# Minibinder mutations against a Streptococcus chemotaxis protein

The target is a chemotaxis protein from Streptococcus.

Target sequence: MGLISTILFLSAAKSSYELVSNRKAIMRNAQEAASESKRFNHLQAQLKDQLQNLQTEAQKISPLAQDLSYKAQAFGKEAQARAEQIQAQMEQAQAHVEELQAKIKASNKP

Starting binder: HPIVVAAELIGGAAVIVLLYERSSPEKRRRVRRLARQLLATVEETHEAGQRVARRRGRPDPDLEAAIAGYQHAIEILEEFLRRS

Folding the sequences together gives this model.
Amino acid sequence: MGLISTILFLSAAKSSYELVSNRKAIMRNAQEAASESKRFNHLQAQLKDQLQNLQTEAQKISPLAQDLSYKAQAFGKEAQARAEQIQAQMEQAQAHVEELQAKIKASNKP
Amino acid sequence: HPIVVAAELIGGAAVIVLLYERSSPEKRRRVRRLARQLLATVEETHEAGQRVARRRGRPDPDLEAAIAGYQHAIEILEEFLRRS
Repeated sequence: MGLISTILFLSAAKSSYELVSNRKAIMRNAQEAASESKRFNHLQAQLKDQLQNLQTEAQKISPLAQDLSYKAQAFGKEAQARAEQIQAQMEQAQAHVEELQAKIKASNKP
Repeated sequence: HPIVVAAELIGGAAVIVLLYERSSPEKRRRVRRLARQLLATVEETHEAGQRVARRRGRPDPDLEAAIAGYQHAIEILEEFLRRS
């Protein structure tokens, strides 16, 4: 019973321990991942409900607010489009919001 | 589709800013309340999305783009609430 048998036994014991430990961790991670995905999806549904309420409020105020709300909804529907289009649309929306924020700051000064 | 939600959210932030500009003083309080409610939900969604991304163990470009979009919307809403 030489050095080779000892090495093989220790390697087998190490592999068996790693298998058992990895199985428990993988199972716990899968359960936590499912729970986190469920919460994430629920929160996204809640966001969509809030955005629909916002569209209703915008329709009461002005045609421009209606146009922006319509464009925001259309932008969301187009997000199944290619990633490069989504990036360009996000940059455009950001620029528009910055312009509106500047208008609010200017109107508060007079 | 998290990207869809993120895109709609940035547009929603723009609508909030516009509603505030066009609103009477009474309605501006309601617009600010809507902004606070949306911000709270976006913050929770951003955190939840980051937790999902950490657990996946490999890059998901669509999820990462959505998380970036949530963060951007948070910045817009926080700036709005600070200035309004």

Every structure and binding outcome described here is a computed prediction, not a measurement.

## I3A/L9A

Does predicted binding go up, go down or stay flat with I3A/L9A, compared with the starting binder?

Prediction: Up. In the binder's first helix, Ile3 rests against target Ala79 and Ile86, and Leu9 against target Leu47. The alanines only graze the target, Ala3 at Gln80 and Ala9 at Leu47 and Leu51. The binder shifts, bringing its Leu38 onto target Leu51 and its Tyr70 onto target Leu47. Smaller side chains may let the helices settle better, though neither mutation can be credited alone. This mutant becomes the running best.

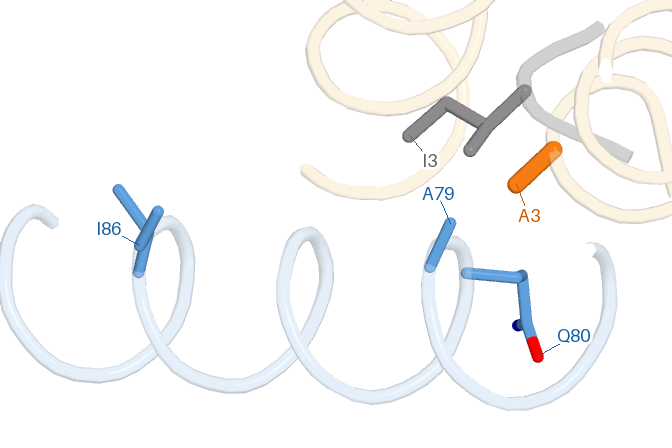
I3A with target Ala79, Gln80 and Ile86, showing the old side chain in gray, the new in orange and target residues in blue. Each close-up shows one of several predicted models, with close polar atoms joined by dashes; the text follows the consensus of the predictions, so the two can differ.

## A65L

Should A65L be considered a downgrade from the running best?

Prediction: No, essentially a lateral move. Ala65, in the binder's third helix, has no consistent contact with the target, and leucine only brushes target Ala83. The extra hydrophobic surface probably finds too little to cover, and alanine stays.

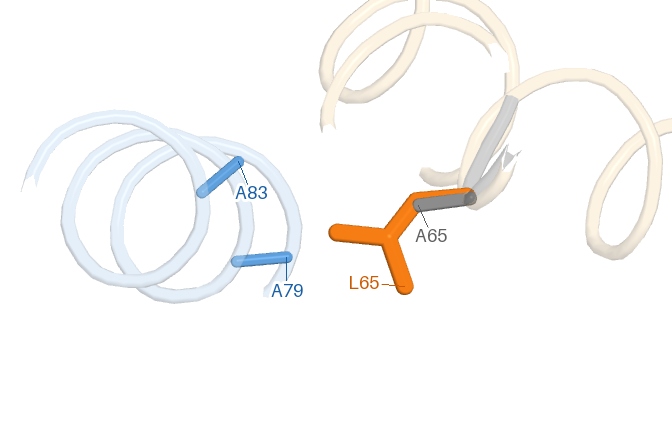
A65L near target Ala79 and Ala83, with the old binder overlaid on the new pose.

## P2H

Is binding lost with P2H?

Prediction: No, it is expected to strengthen. At the start of the binder's first helix, Pro2 lies against target Phe40 and Gln44. Histidine keeps both contacts and adds a hydrogen bond to Gln44, which proline's side chain cannot make. That bond plausibly helps, although the binder also moves and its Arg51 forms a salt bridge with target Glu36. P2H is carried forward.

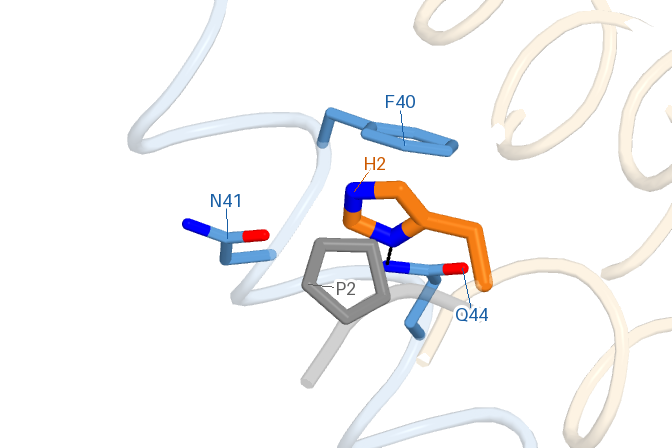
P2H beside target Phe40, Asn41 and Gln44.

## V15L

What is the verdict on V15L: a help, a hindrance or neither?

Prediction: A help. In the running best, Val15 of the binder's first helix touches target Leu54 and Ser69. Leucine, a carbon longer, also reaches target Leu68, and probably fills this hydrophobic patch better. As the pose adjusts, binder Ala7 meets target Gln80, and binder Ile10 meets target Phe75 and Gly76. V15L joins the running best.

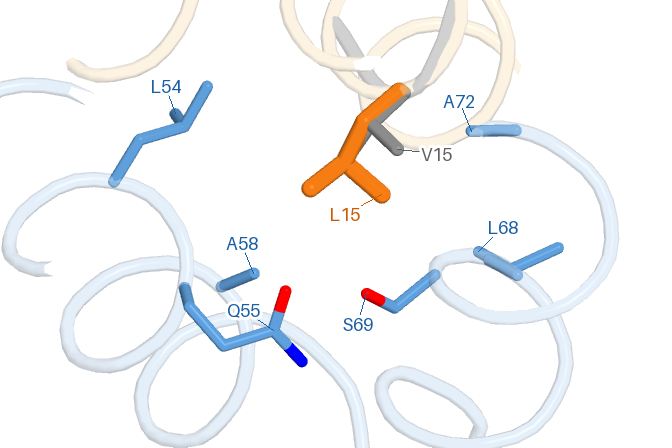
V15L among target Leu54, Leu68 and Ser69, with the old binder overlaid on the new pose.

## V5I

What is the binding consequence of V5I?

Prediction: None. Valine and isoleucine at this first-helix position both lie against target Gln44 and Lys48. The added carbon finds no new partner, which may be why it makes little difference. The binder keeps Val5.

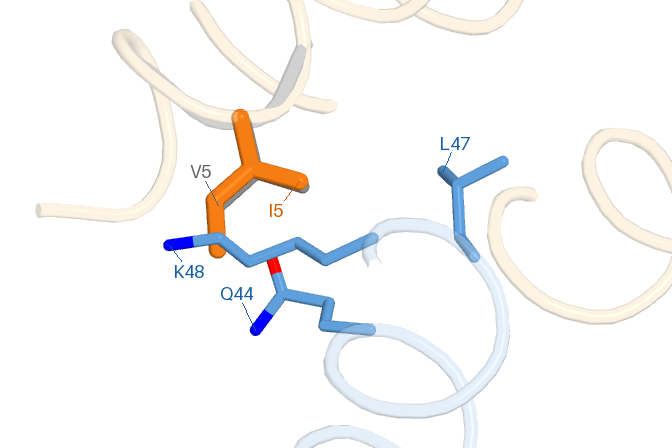
V5I beside target Gln44, Leu47 and Lys48.

## L38R

Up, down or flat: how does L38R affect predicted binding?

Prediction: Down, by a wide margin. Leu38, in the binder's second helix, nestles against target Leu51. Arginine gives up that contact, instead touching target Leu54 and hydrogen bonding to target Gln50 and the backbone of Leu47. The binder shifts, and its first helix loses contacts with target Ala72, Gly76 and Ala79. The new bonds apparently cannot repay the cost of placing a long, charged side chain among leucines. Leu38 stays.

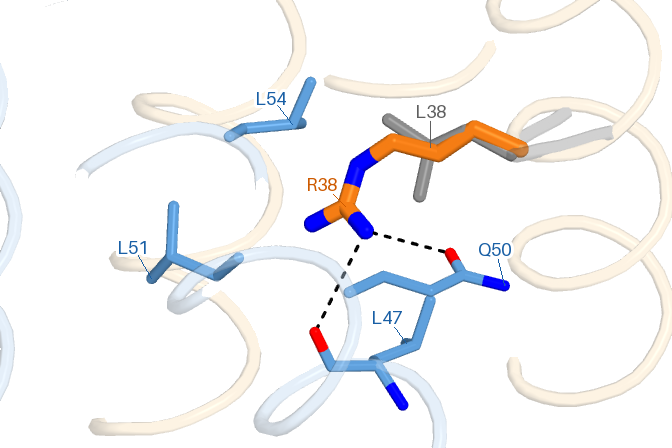
L38R with target Leu47, Gln50, Leu51 and Leu54, the old binder overlaid on the new pose.

## T41L

Would T41L count as a downgrade from the running best?

Prediction: No, it comes out about level. Thr41, in the binder's second helix, touches target Leu47 and hydrogen bonds to target Gln50. Leucine loses the bond but touches both residues and target Gln46 as well. Broader packing may offset the lost polar contact. Thr41 is retained.

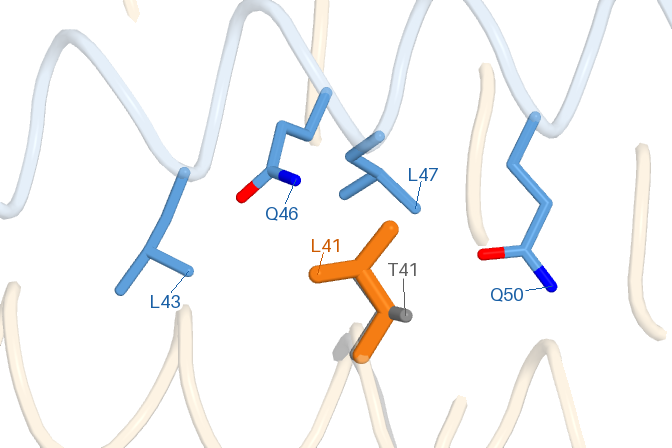
T41L beside target Leu43, Gln46, Leu47 and Gln50.

## L18A

Does L18A cost any binding?

Prediction: No, modelled binding is preserved. Leu18, in the binder's first helix, leans on target Leu68, and alanine still reaches it. The rest of the leucine side chain seems to contribute little in this design. With nothing gained, the running best keeps Leu18.

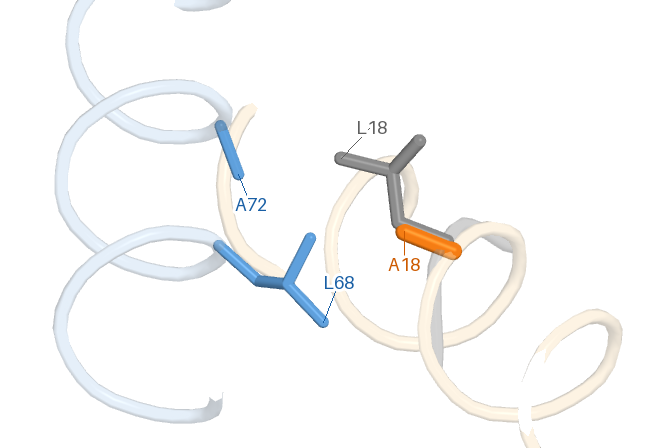
L18A next to target Leu68 and Ala72.

## H2N

Is H2N a help, a hindrance or neither for binding the target?

Prediction: Neither, really. Like binder His2, asparagine touches target Phe40 and hydrogen bonds to target Gln44. It gives up packing against Gln44, which binder Tyr70 picks up. Together with P2H, this suggests that the hydrogen bond matters more than the histidine ring. His2 remains.

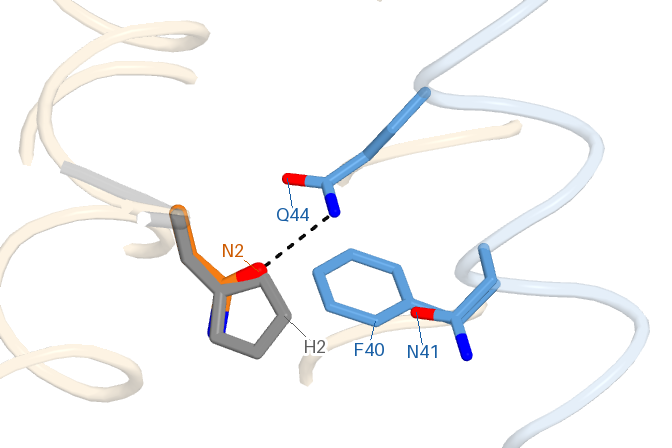
H2N beside target Phe40, Asn41 and Gln44.

## L34K/G49S

Which verdict describes the effect of L34K/G49S on binding?

Prediction: Decline. Both mutations are in the binder's second helix. Leu34 lies against target Leu54 and Glu57, whereas lysine makes only a salt bridge to Glu57. Binder Gly49 just grazes target Phe40, and serine meets it more fully. The pose changes, and binder Ile10 loses target Phe75 and Gly76. Lost hydrophobic packing or crowding near Phe40 could be responsible, but the pair cannot separate them. Neither mutation is kept.

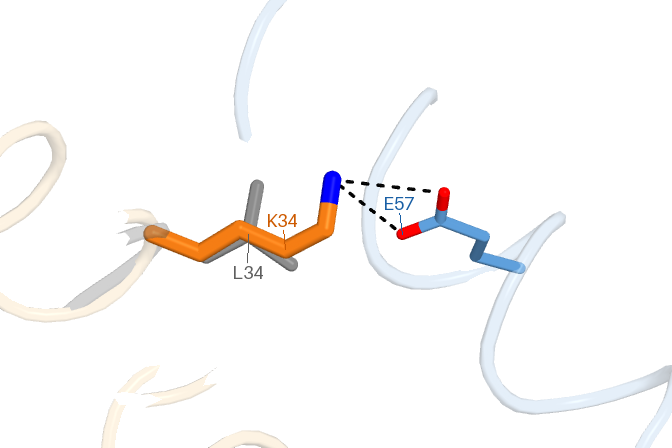
L34K with target Glu57, the old binder overlaid on the new pose.

## V5H

Does V5H send predicted binding up or down, or leave it flat?

Prediction: Flat. Binder Val5 touches target Gln44 and Lys48, while histidine touches only Gln44. Binder Glu8 gains a salt bridge with that lysine, perhaps compensating. Position 5 appears to accept quite different side chains, and valine stays.

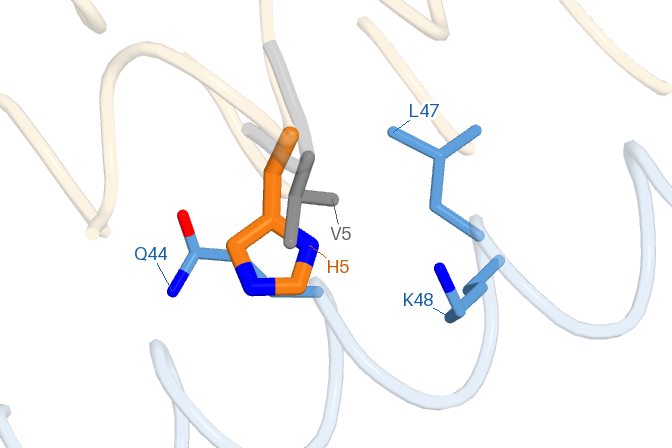
V5H near target Gln44, Leu47 and Lys48.

## R30A

Is R30A a step down from the running best?

Prediction: No, a step sideways. Arg30, in the binder's second helix, forms a salt bridge with target Glu57, and alanine has no lasting contact. Salt bridges often give little net benefit because water also satisfies their charges, which may apply here. Arg30 is retained.

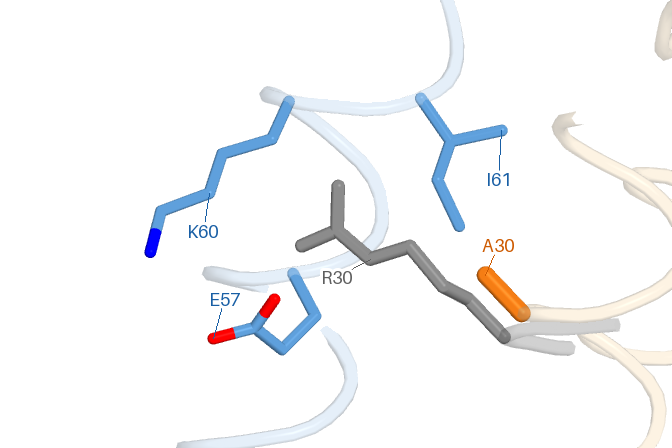
R30A near target Glu57, Lys60 and Ile61.

## T45V

Is binding lost with T45V?

Prediction: No, it is expected to hold. Thr45, in the binder's second helix, sits against target Phe40, Leu43 and Gln44. Valine keeps the first two and trades Gln44 for target Leu47, which binder Val42 stops touching. Valine has nearly threonine's shape, so the hydroxyl group seems dispensable. The running best is unchanged.

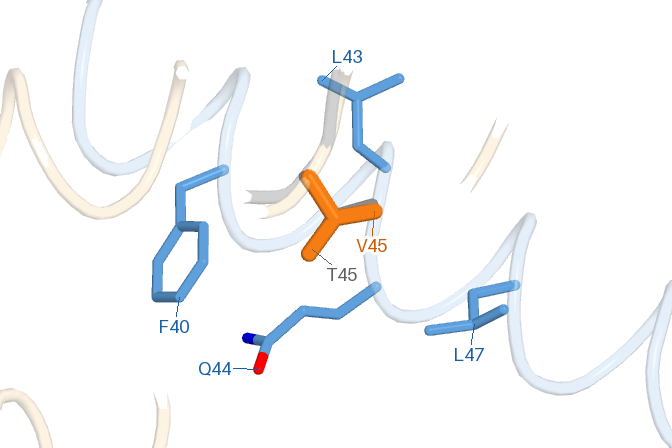
T45V among target Phe40, Leu43, Gln44 and Leu47.

## L15I

Does L15I help binding, hinder it or do neither?

Prediction: It hinders. Binder Leu15 contacts target Leu54, Leu68 and Ser69, and isoleucine exchanges Leu68 for target Ala65. The contacts that binder Ala7 and Ile10 gain with V15L also disappear. Isoleucine matches leucine in size but, like valine, branches next to the backbone, so shape is the likely difference. Leu15 stays.

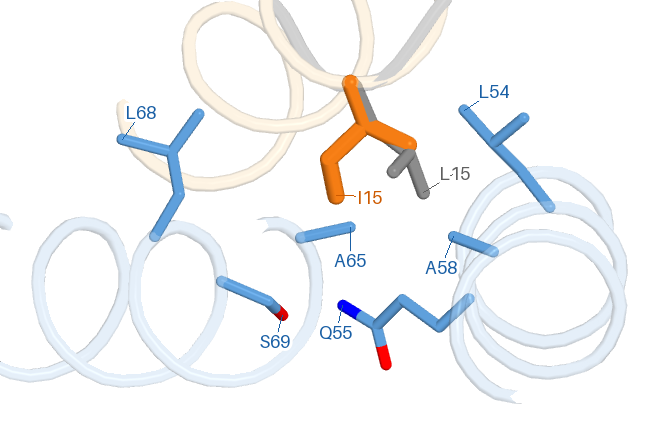
L15I among target Leu54, Ala65, Leu68 and Ser69, with the old binder overlaid on the new pose.

## R51K

What effect does R51K have on binding?

Prediction: None. In the running best, Arg51 of the binder's second helix only skims target Glu36. Lysine sits near target Arg39, another positive charge, with no evident penalty, perhaps because both side chains are flexible. Arg51 remains.

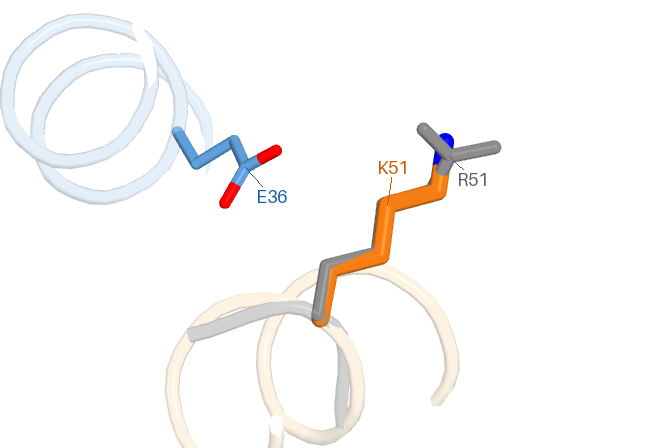
R51K near target Glu36.

## R22N

Up, down or flat: where does predicted binding go with R22N?

Prediction: Up. At the end of the binder's first helix, Arg22 touches target Leu68, while asparagine touches both target Leu64 and Leu68. Binder Ala3 also settles onto target Gln80 and binder Leu18 onto target Ala72, although binder Lys27 loses a hydrogen bond to the backbone of target Ile61. A shorter, uncharged side chain may sit more comfortably beside the two leucines. R22N is carried forward.

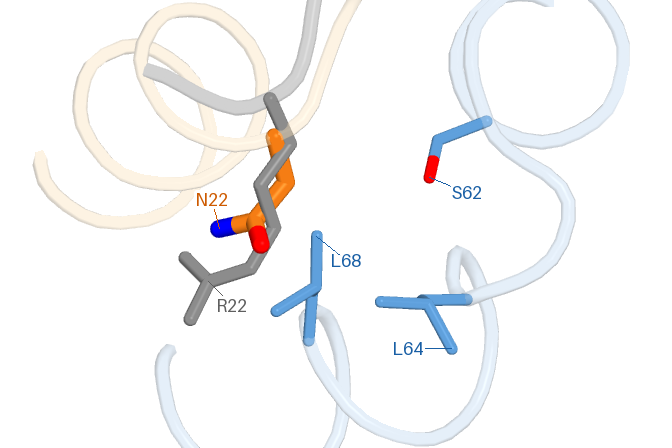
R22N beside target Ser62, Leu64 and Leu68.

## T45M

Should T45M be regarded as a downgrade from the running best?

Prediction: Yes, a severe one. Binder Thr45 contacts target Phe40, Leu43 and Gln44, but methionine retains only Leu43. Binder Ala3, Leu38 and Val42 also lose their packing against target Gln80, Leu51 and Leu47, respectively. Since valine is tolerated, the trouble is probably methionine's length in a space suited to a compact residue. Thr45 stays.

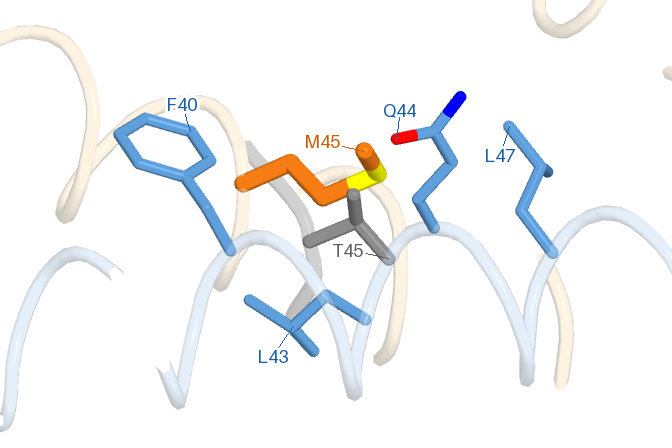
T45M among target Phe40, Leu43, Gln44 and Leu47.

## L15V/V52M

Is any binding lost with L15V/V52M?

Prediction: Yes, computed binding falls sharply. Binder Leu15 spans target Leu54 and Leu68, but valine reaches only Leu54. In the binder's second helix, Val52 touches target Glu36 and Phe40, and methionine trades Glu36 for target Ser37. The binder moves, losing first-helix contacts with target Ala72, Gly76 and Gln80. The other position 15 mutants make L15V a likely contributor, but the share due to V52M is unknown. Neither is kept.

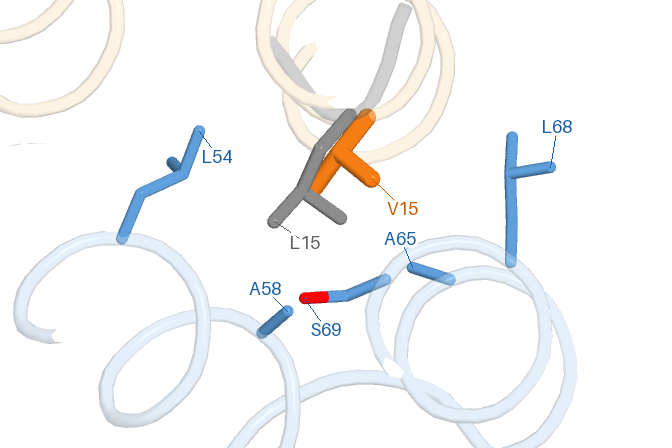
L15V among target Leu54, Leu68 and Ser69, with the old binder overlaid on the new pose.

## The overall best: P2H/I3A/L9A/V15L/R22N

This design is predicted to bind far better than the starting binder, and its interface is modelled with confidence.

Final sequence: HHAVVAAEAIGGAALIVLLYENSSPEKRRRVRRLARQLLATVEETHEAGQRVARRRGRPDPDLEAAIAGYQHAIEILEEFLRRS

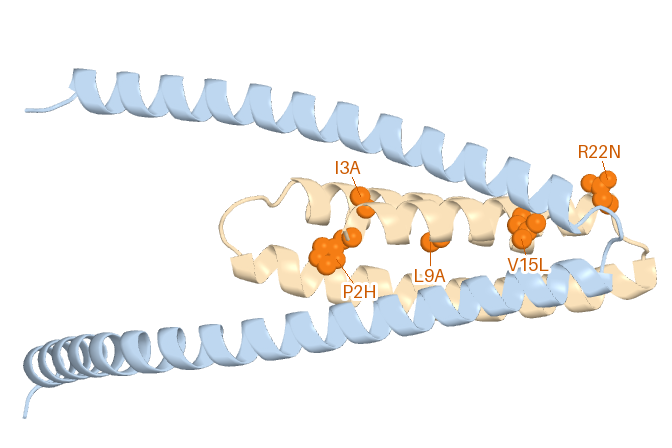
The whole final complex, with the target pale blue, the binder pale orange and side chains that differ from the start as orange spheres.

## What does this target want from a binder?

The predictions favor closely fitted, largely hydrophobic packing along target Phe40, Leu43, Leu47, Leu51 and Leu54, and along the target stretch from Leu64 to Gln80. On the binder, they favor leucine at 15 to span target Leu54 and Leu68, leucine at 38 against target Leu51, and compact threonine or valine at 45. The binder's first helix does best with alanines at 3 and 9, judged as a pair, histidine or asparagine at 2 to hydrogen bond with target Gln44, and asparagine over arginine at 22. Binder positions 5, 18, 30, 41, 51 and 65 tolerate the replacements tried.

The predictions weigh against valine or isoleucine at binder position 15, arginine at 38, methionine at 45 and the L34K/G49S pair. They favor adding polar contacts where hydrophobic packing survives, and disfavor trading away a well-seated leucine to get them.